Designing a minibinder against a Myxococcus DUF2381 family protein

The target was a DUF2381 family protein from Myxococcus, possibly a single domain of it: MYIAGALDVRGLVTRPLGPIVAPATPVLSTSTSAYAHRTSSRVAVVLQLASAGGHSPWTPREATLITATGRHVRKLLVWQSRPLESKDTDVMLVLEIEATPKELRGRYILELREDTTSPPLHLGPVSFPEL

The starting design was a minibinder of 94 residues: GGGPAPLDAGDRQSSMGFWLASLHAQAMDFIRKLEAKKAAGEEPSDDDEEEYRLILRNIREFREYAREHAPPDELRPFMRFLDALEARLIAARQ

In silico complex, binder last:
Amino acid sequence: MYIAGALDVRGLVTRPLGPIVAPATPVLSTSTSAYAHRTSSRVAVVLQLASAGGHSPWTPREATLITATGRHVRKLLVWQSRPLESKDTDVMLVLEIEATPKELRGRYILELREDTTSPPLHLGPVSFPEL
Amino acid sequence: GGGPAPLDAGDRQSSMGFWLASLHAQAMDFIRKLEAKKAAGEEPSDDDEEEYRLILRNIREFREYAREHAPPDELRPFMRFLDALEARLIAARQ
């Protein structure tokens, strides 16, 4: 499916991710869901955020894929439709970066930070579909 | 600030494309679920009705965002795609 001019013409592969929010994760409820995508030139994780309640409006500013051992692999471009408020169950977060088909073929932890003074959230596992 | 630079037009288009792709996947997964229930003689649950309203709201949000931010040459294709998806969603509900 070739929807936007910035996406690769070879089409797009999409896969739902399993549960990516562990119980008792701050800010986000386990109802948060995600799809992973790949084109010939990009990968993306698109999340529908659901709030666990009890927080100020939340907007991650940095997103990083890390390995199970904690090594930082790739910083992703971050776009969020609106700040996540405590009542919200449907805020969209798009994380994406250029990648060749040979890149980003493992299993990753997604690290999200609102700012340098906030503790990060760790979500996952994340893997991207193969073309 | 320590945040990433604002998205340029190319990055915004790719993000909108991935958002739309996820919306499409969500809607099609739901449609397949309803079709499977109909084949089994089951009625949609209250949870299914809530999911239906969520998907319609997600479509509305994307339309609103696209009207404000999509490049002019992308807007009509986005709207045509959403019109078709919405029509399929409505048909599956009946």
């Amino acid at each position: 499916m070739y929807i936007a001019g910035a996406l690769d013409v070879r089409g797009l592969v999409t896969r739902p991710l399993g549960p990516i929010v562990a119980p008792a994760t701050p800010v986000l409820s386990t109802s948060t869901s995600a799809y992973a995508h790949r084109t010939s030139s990009r990968v993306a994780v698109v999340l529908q955020l659901a709030s666990a309640g009890g927080h100020s409006p939340w907007t991650p500013r940095e997103a990083t894929l890390i390995t199970a051992t904690g090594r930082h692999v790739r910083k992703l471009l971050v776009w969020q439709s609106r700040p996540l408020e405590s009542k919200d169950t449907d805020v969209m977060l798009v994380l994406e970066i250029e990648a060749t088909p040979k890149e980003l073929r493992g299993r990753y932890i997604l690290e999200l930070r609102e700012d340098t003074t906030s503790p990060p959230l760790h979500l996952g596992p994340v893997s991207f579909p193969e073309l | 600030g320590g945040g990433p630079a604002p998205l340029d037009a190319g990055d915004r288009q790719s993000s909108m494309g991935f958002w739309l792709a996820s919306l499409h996947a969500q809607a099609m997964d739901f449609i397949r679920k309803l079709e499977a229930k109909k084949a089994a003689g089951e009625e949609p649950s209250d949870d299914d009705e809530e999911e239906y309203r969520l998907i319609l709201r997600n479509i509305r949000e994307f339309r609103e965002y696209a009207r404000e931010h999509a490049p002019p040459d992308e807007l009509r294709p986005f709207m045509r795609f959403l019109d078709a998806l919405e029509a399929r969603l409505i048909a599956a509900r009946q």

The site lay mainly on the target's strands, including Tyr35, His37, Val46, Gln48, Trp79, Met92, Val94 and Glu96, with loops at its edges. The binder's first helix lay across these strands, its second reached target Arg82 and Asp90, and its third met the target's N-terminal loop. All structures and effects here were computed, and none was confirmed by experiment. Each variant was made from the best design so far and compared with it, and substitutions always refer to the binder.

The first variant, Ser22Asp + Asn58Asp + Glu74Gly, amounted to a large downgrade in predicted binding. The model could not place it reliably. In the starting design, binder Ser22 and Asn58 had hydrogen-bonded to target His37 and Gln48, and binder Glu74 had rested against target Ala4. Burying charged aspartates in place of neutral groups may have been costly.

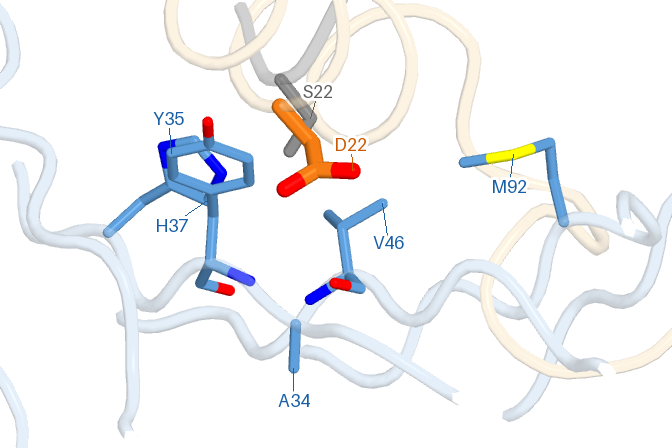
Ser22Asp is laid onto the earlier pose near target Tyr35, His37 and Val46, with the old side chain gray, the new one orange and target residues blue. Each close-up shows one of several predicted models, with close polar atoms joined by dashes; only those that persist from model to model count as bonds in the text.

Given Gly3Gln + Gln13Ala + Phe18Asp + Gln26Val, predicted binding dropped sharply, and no dependable complex emerged. Binder Gly3 and Gln13 had only grazed the target, and binder Gln26 had hydrogen-bonded to target Gln48. Binder Phe18, however, had filled a pocket formed by target Leu7, Leu12, His37, Thr39, Arg42, Ala44 and Glu96. A short, charged aspartate would suit that space poorly.

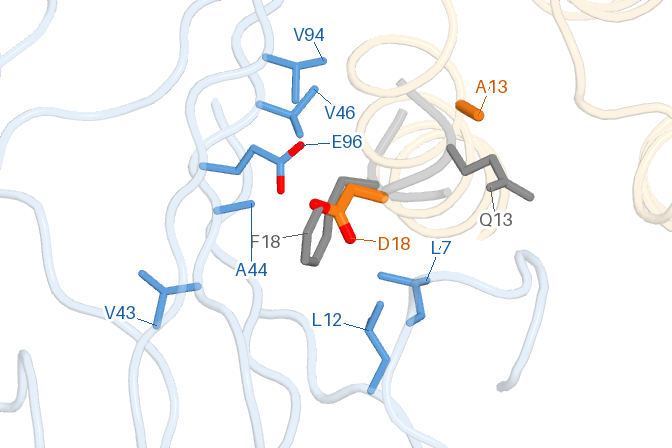
Phe18Asp and Gln13Ala are laid onto the earlier pose near target Leu7, Leu12, Ala44 and Glu96.

Next came Phe18His + Ala21Gly + Asn58Val + Glu74Gly. Predicted affinity worsened greatly, again without a trustworthy pose. Histidine is smaller and more polar than phenylalanine, glycine lacks the methyl group that binder Ala21 had set against target Leu12, and valine cannot hydrogen-bond to target Gln48. Any of these could have contributed.

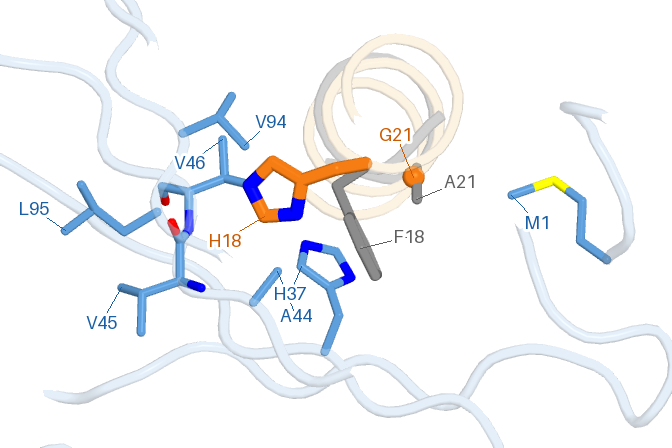
Phe18His and Ala21Gly are laid onto the earlier pose near target His37, Ala44 and Val46.

According to the prediction, Leu20Tyr + Ala21Pro + Tyr65Phe bound far worse than the starting design. The new tyrosine reached target Leu7 and the proline still touched target Leu12, but binder Phe65 could no longer hydrogen-bond to target Trp79. The pose shifted, and binder Ser15 lost its bonds to target Glu96. Proline may have distorted the first helix.

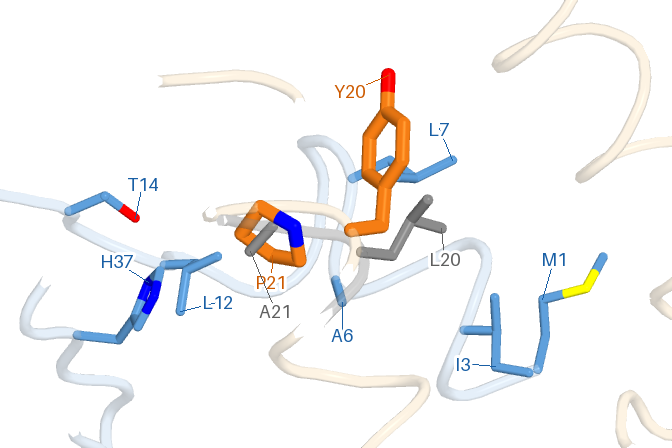
Ala21Pro and Leu20Tyr are shown with target Ile3, Leu7 and Leu12.

Once Ser22Val + Glu61Asp + Phe78Ile was introduced, the binder became much weaker in the model, and its placement was uncertain. Valine, like the earlier aspartate, is bulkier than serine and lacks the hydroxyl that had bonded to target His37. The shorter side chain at 61 may also have strained the salt bridge to target Arg82, while position 78 lost the ring that had touched target Ala4.

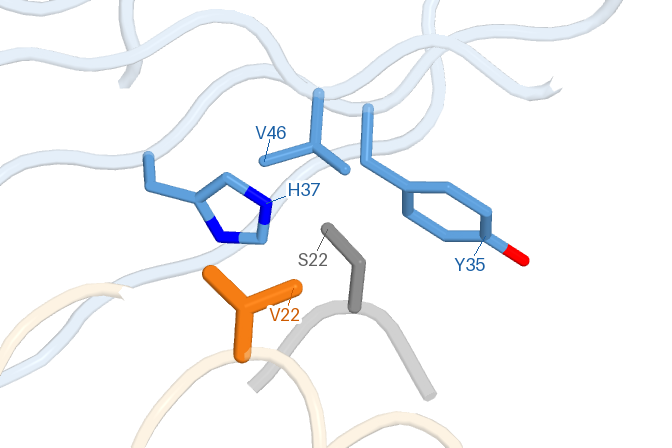
Ser22Val is shown with target Tyr35, His37 and Val46.

Gly17Ile + Phe18Arg + Trp19Leu was a severe downgrade to predicted binding and gave no reliable pose. It added bulk near target Ile3 and Leu7, put a positive charge in the pocket beside target Arg42, and removed the indole that had lain against target Trp79 and Met92.

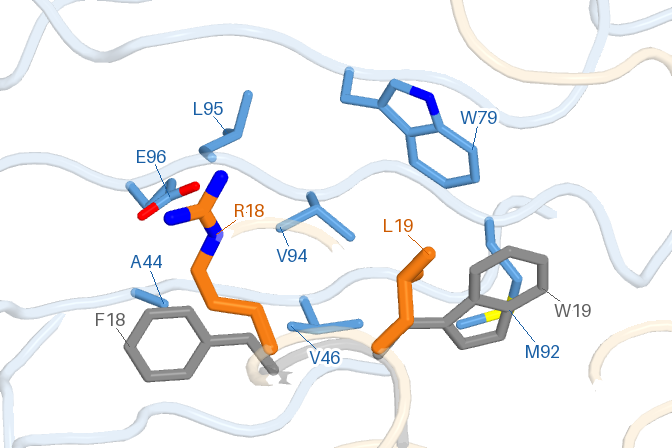
Phe18Arg and Trp19Leu are laid onto the earlier pose near target Ala44, Trp79, Met92 and Glu96.

With Trp19Phe alone, modelled binding fell steeply. The phenylalanine still touched target Trp79 and Met92, and only a distant contact, between binder Phe78 and target Ala4, disappeared. The contacts therefore explained little, although the larger indole probably covered this hydrophobic surface more completely.

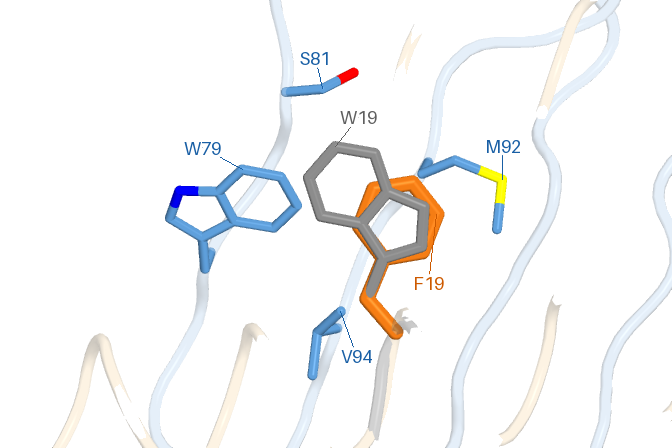
Trp19Phe is shown with target Trp79, Ser81, Met92 and Val94.

For Gly17Val + Phe18Leu + Leu20Thr + His24Thr, predicted affinity was far lower, and the model found no convincing arrangement. Binder positions 17, 20 and 24 had made little or no target contact. Leucine kept position 18 hydrophobic but lacked the flat ring, and the β-branched valine and threonines may have destabilized the helix.

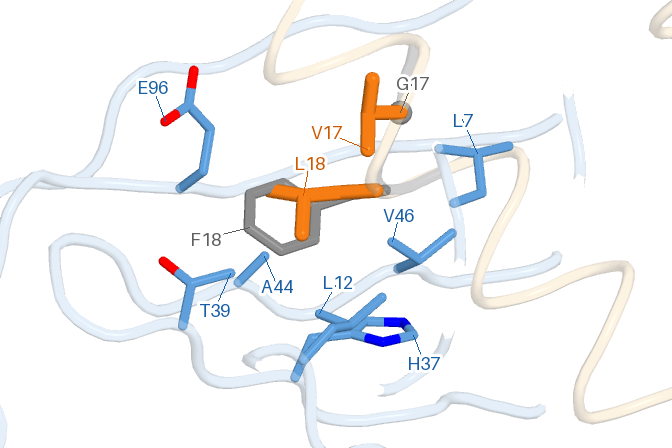
Phe18Leu and Gly17Val are shown with target Leu7, Leu12, His37 and Ala44.

The Gln26Gly variant was predicted to bind about as well as the starting design, and was not kept. The hydrogen bond to target Gln48 vanished and the glycine merely brushed target Tyr35, while binder Asn58 gained contact with target Met92. That hydrogen bond appeared dispensable.

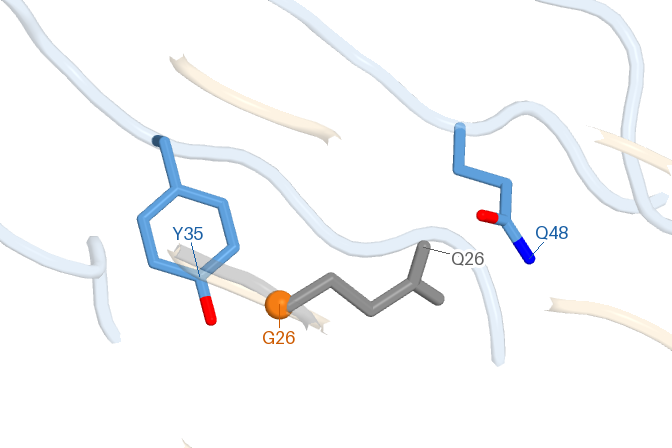
Gln26Gly is shown with target Tyr35 and Gln48.

With Ser15Ala + Phe18Met + Ala25Val + Leu54Ala in place, the binder was predicted to be weaker. The methionine touched target His37, Ala44 and Val94 but missed much of the old pocket, and the valine added contact with target Thr14. Binder Ala15 made no bond to target Glu96, and binder Ala54 scarcely reached target Gln48. The pose moved, breaking the links from binder Asp29 to target Tyr35 and from binder Arg57 to target Asp90.

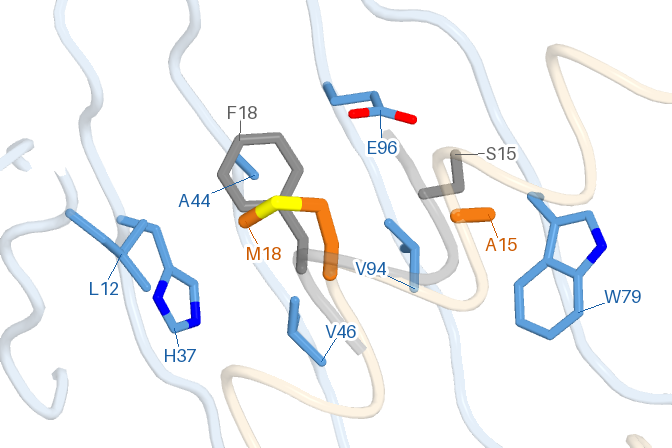
Phe18Met and Ser15Ala are shown with target His37, Ala44, Trp79, Val94 and Glu96.

Asn58Gln was an upgrade to predicted binding, and became the best design so far. The asparagine had hydrogen-bonded to target Gln48. The glutamine instead bonded to both the backbone and the side chain of target Asp90 and lay against target Met92. One extra methylene apparently brought the amide within reach of better partners, outweighing lost contacts with target Trp79 and Ala4 elsewhere.

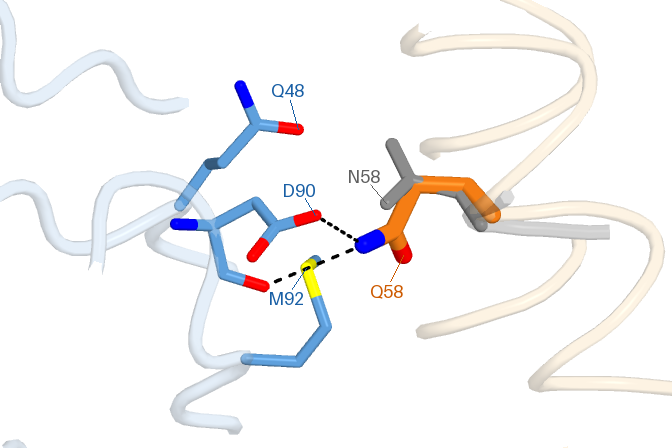
Asn58Gln is shown with target Gln48, Asp90 and Met92.

Given Ser15Ala + Glu74Val + Phe78Met, predicted binding rose, and all three were carried forward. Binder Ala15 gave up the serine's side-chain bond to target Glu96 but kept the backbone bond and the packing against target Trp79 and Val94. Binder Val74 and Met78 both settled against target Ala4, and binder Leu7 regained target Trp79. Credit could not be divided, but the result suggested that Ser15Ala had not by itself caused the earlier decline.

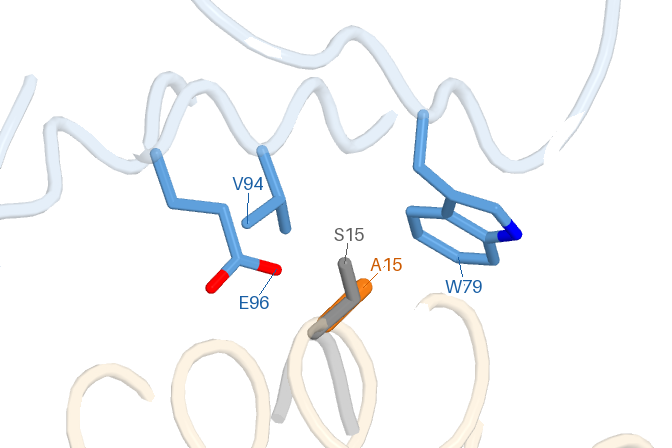
Ser15Ala is shown with target Trp79, Val94 and Glu96.

Ala15Gly + Phe18Ile + Arg57Asn + Met78Gln followed. Computed affinity worsened. In a shifted pose, the isoleucine packed only against target Val94 and Glu96, and the glycine hardly touched target Trp79 and Val94. The asparagine lost the salt bridge to target Asp90, and the glutamine made little contact with target Ala4. Every substituted position had loosened its hold.

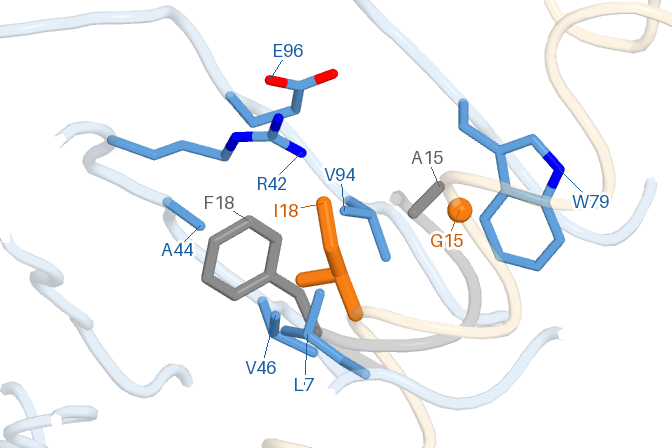
Phe18Ile and Ala15Gly are shown with target Ala44, Trp79, Val94 and Glu96.

According to the prediction, Pro4Asn bound much like the best design so far, which was retained. The proline in this binder loop had only skimmed target Arg61, and the asparagine found no lasting partner.

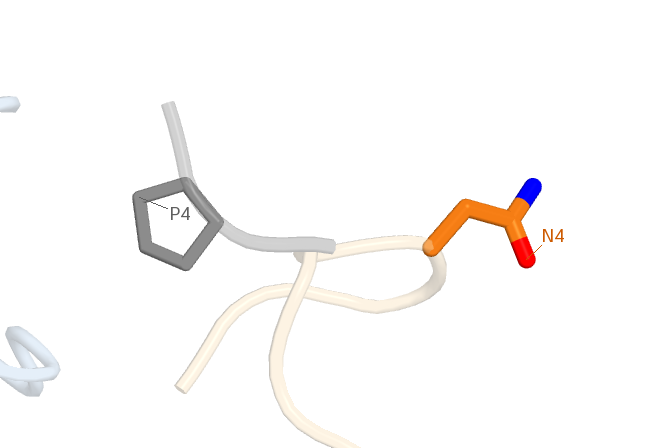
Pro4Asn is shown with the old binder laid onto the new pose and no target residue close enough to draw.

Once Gly1Asn was introduced, the modelled binder was neither tighter nor weaker, and the substitution was set aside. Neither residue at this free end engaged the target steadily.

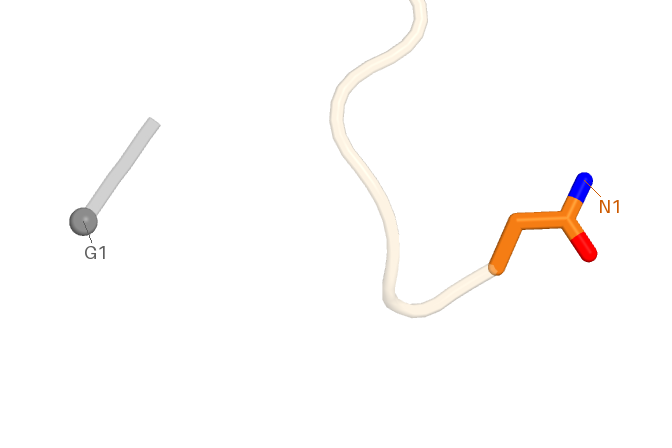
Gly1Asn is shown with the old binder laid onto the new pose and no target residue within drawing range.

Gly3Pro + Pro77Ala + Phe81Tyr was neutral for predicted binding and was not adopted. Faint contacts from binder positions 3 and 77 to target Arg61 and Tyr2 disappeared, and position 81 stayed clear of the target.

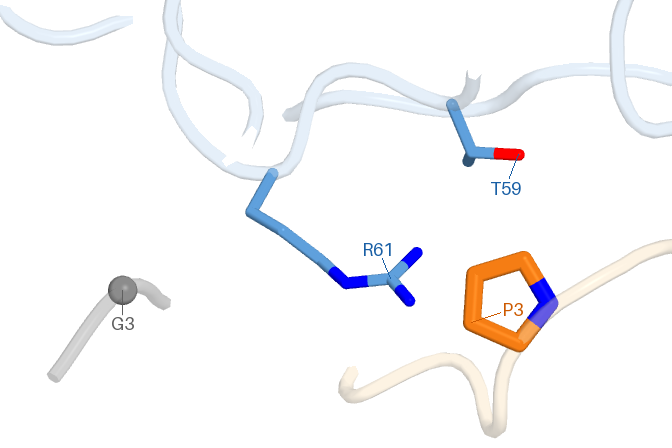
Gly3Pro is shown near target Thr59 and Arg61, with the old binder laid onto the new pose.

With Asp11Glu + Arg12Ile + Ser14Arg + Tyr65Leu, predicted binding increased, giving a new best design so far. Binder Arg14 replaced the serine's hydrogen bond to target Glu96 with a salt bridge, despite lying near the like charge of target Arg42. Target Trp79 gained contacts from binder Ile12 and Met16, while binder Leu65 packed against it and target Ser81 without the tyrosine's hydrogen bond. Binder Glu11 remained peripheral, and binder Ala15 lost its backbone bond to target Glu96. The salt bridge and the added hydrophobic cover were both plausible causes, but neither was tested alone.

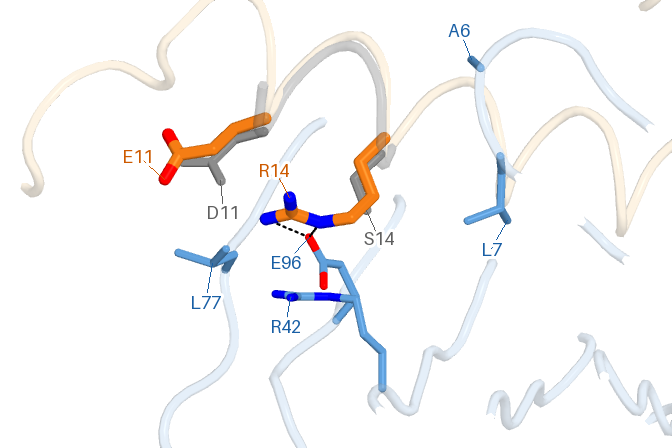
Ser14Arg and Asp11Glu are shown with target Arg42, Leu77 and Glu96.

Val74Glu then restored a starting residue. Predicted affinity was maintained, and the valine stayed. The glutamate traded packing against target Ala6 for contact with target Tyr2 and hydrogen bonds to the backbone of target Tyr2 and Ile3. This loop seemed to accept either kind of partner.

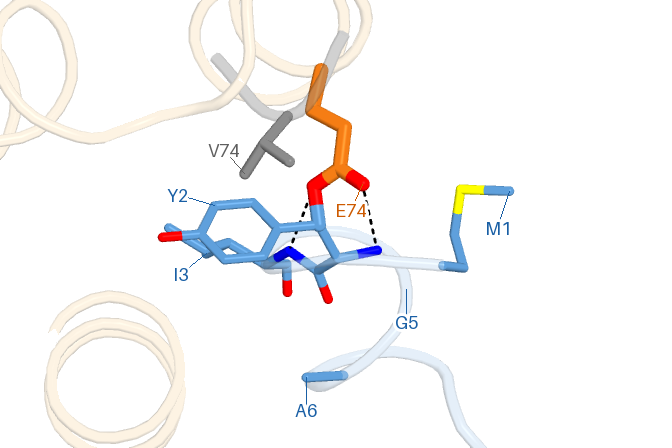
Val74Glu is shown with target Tyr2, Ile3 and Ala6.

The best design overall carried Asp11Glu + Arg12Ile + Ser14Arg + Ser15Ala + Asn58Gln + Tyr65Leu + Glu74Val + Phe78Met. It was predicted to bind far better than the starting design, with a confidently modelled interface. Its sequence was: GGGPAPLDAGEIQRAMGFWLASLHAQAMDFIRKLEAKKAAGEEPSDDDEEEYRLILRQIREFRELAREHAPPDVLRPMMRFLDALEARLIAARQ

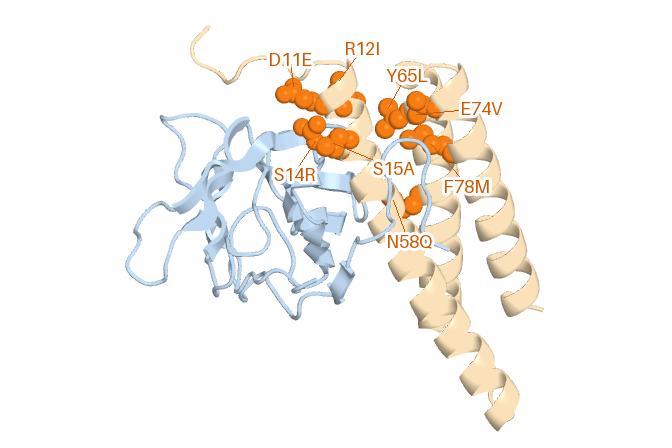
The final complex is shown with the target pale blue, the binder pale orange and the side chains that differ from the start as orange spheres.

For this target, the predictions favored an aromatic core on the binder's first helix. Binder Trp19 belonged against target Trp79 and Met92, where even phenylalanine fell far short. Binder Phe18 suited the pocket between target Leu12, His37 and Ala44, and every variant replacing it fared worse, although each carried other substitutions. The same caveat applied to the small hydroxyl side chain of binder Ser22 beside target His37.

Around that core, the predictions favored hydrophobic residues at binder positions 12, 15 and 65 to cover target Trp79, and a glutamine at 58 to reach target Asp90. The best design also paired binder Arg14, Arg57 and Glu61 with target Glu96, Asp90 and Arg82, respectively. Binder positions 26 and 74 and the N-terminal residues tested were tolerant. The choices to avoid, on this computed evidence, were smaller side chains at 18 and 19, charge in the pocket, extra bulk at 22, and probably proline within the first helix.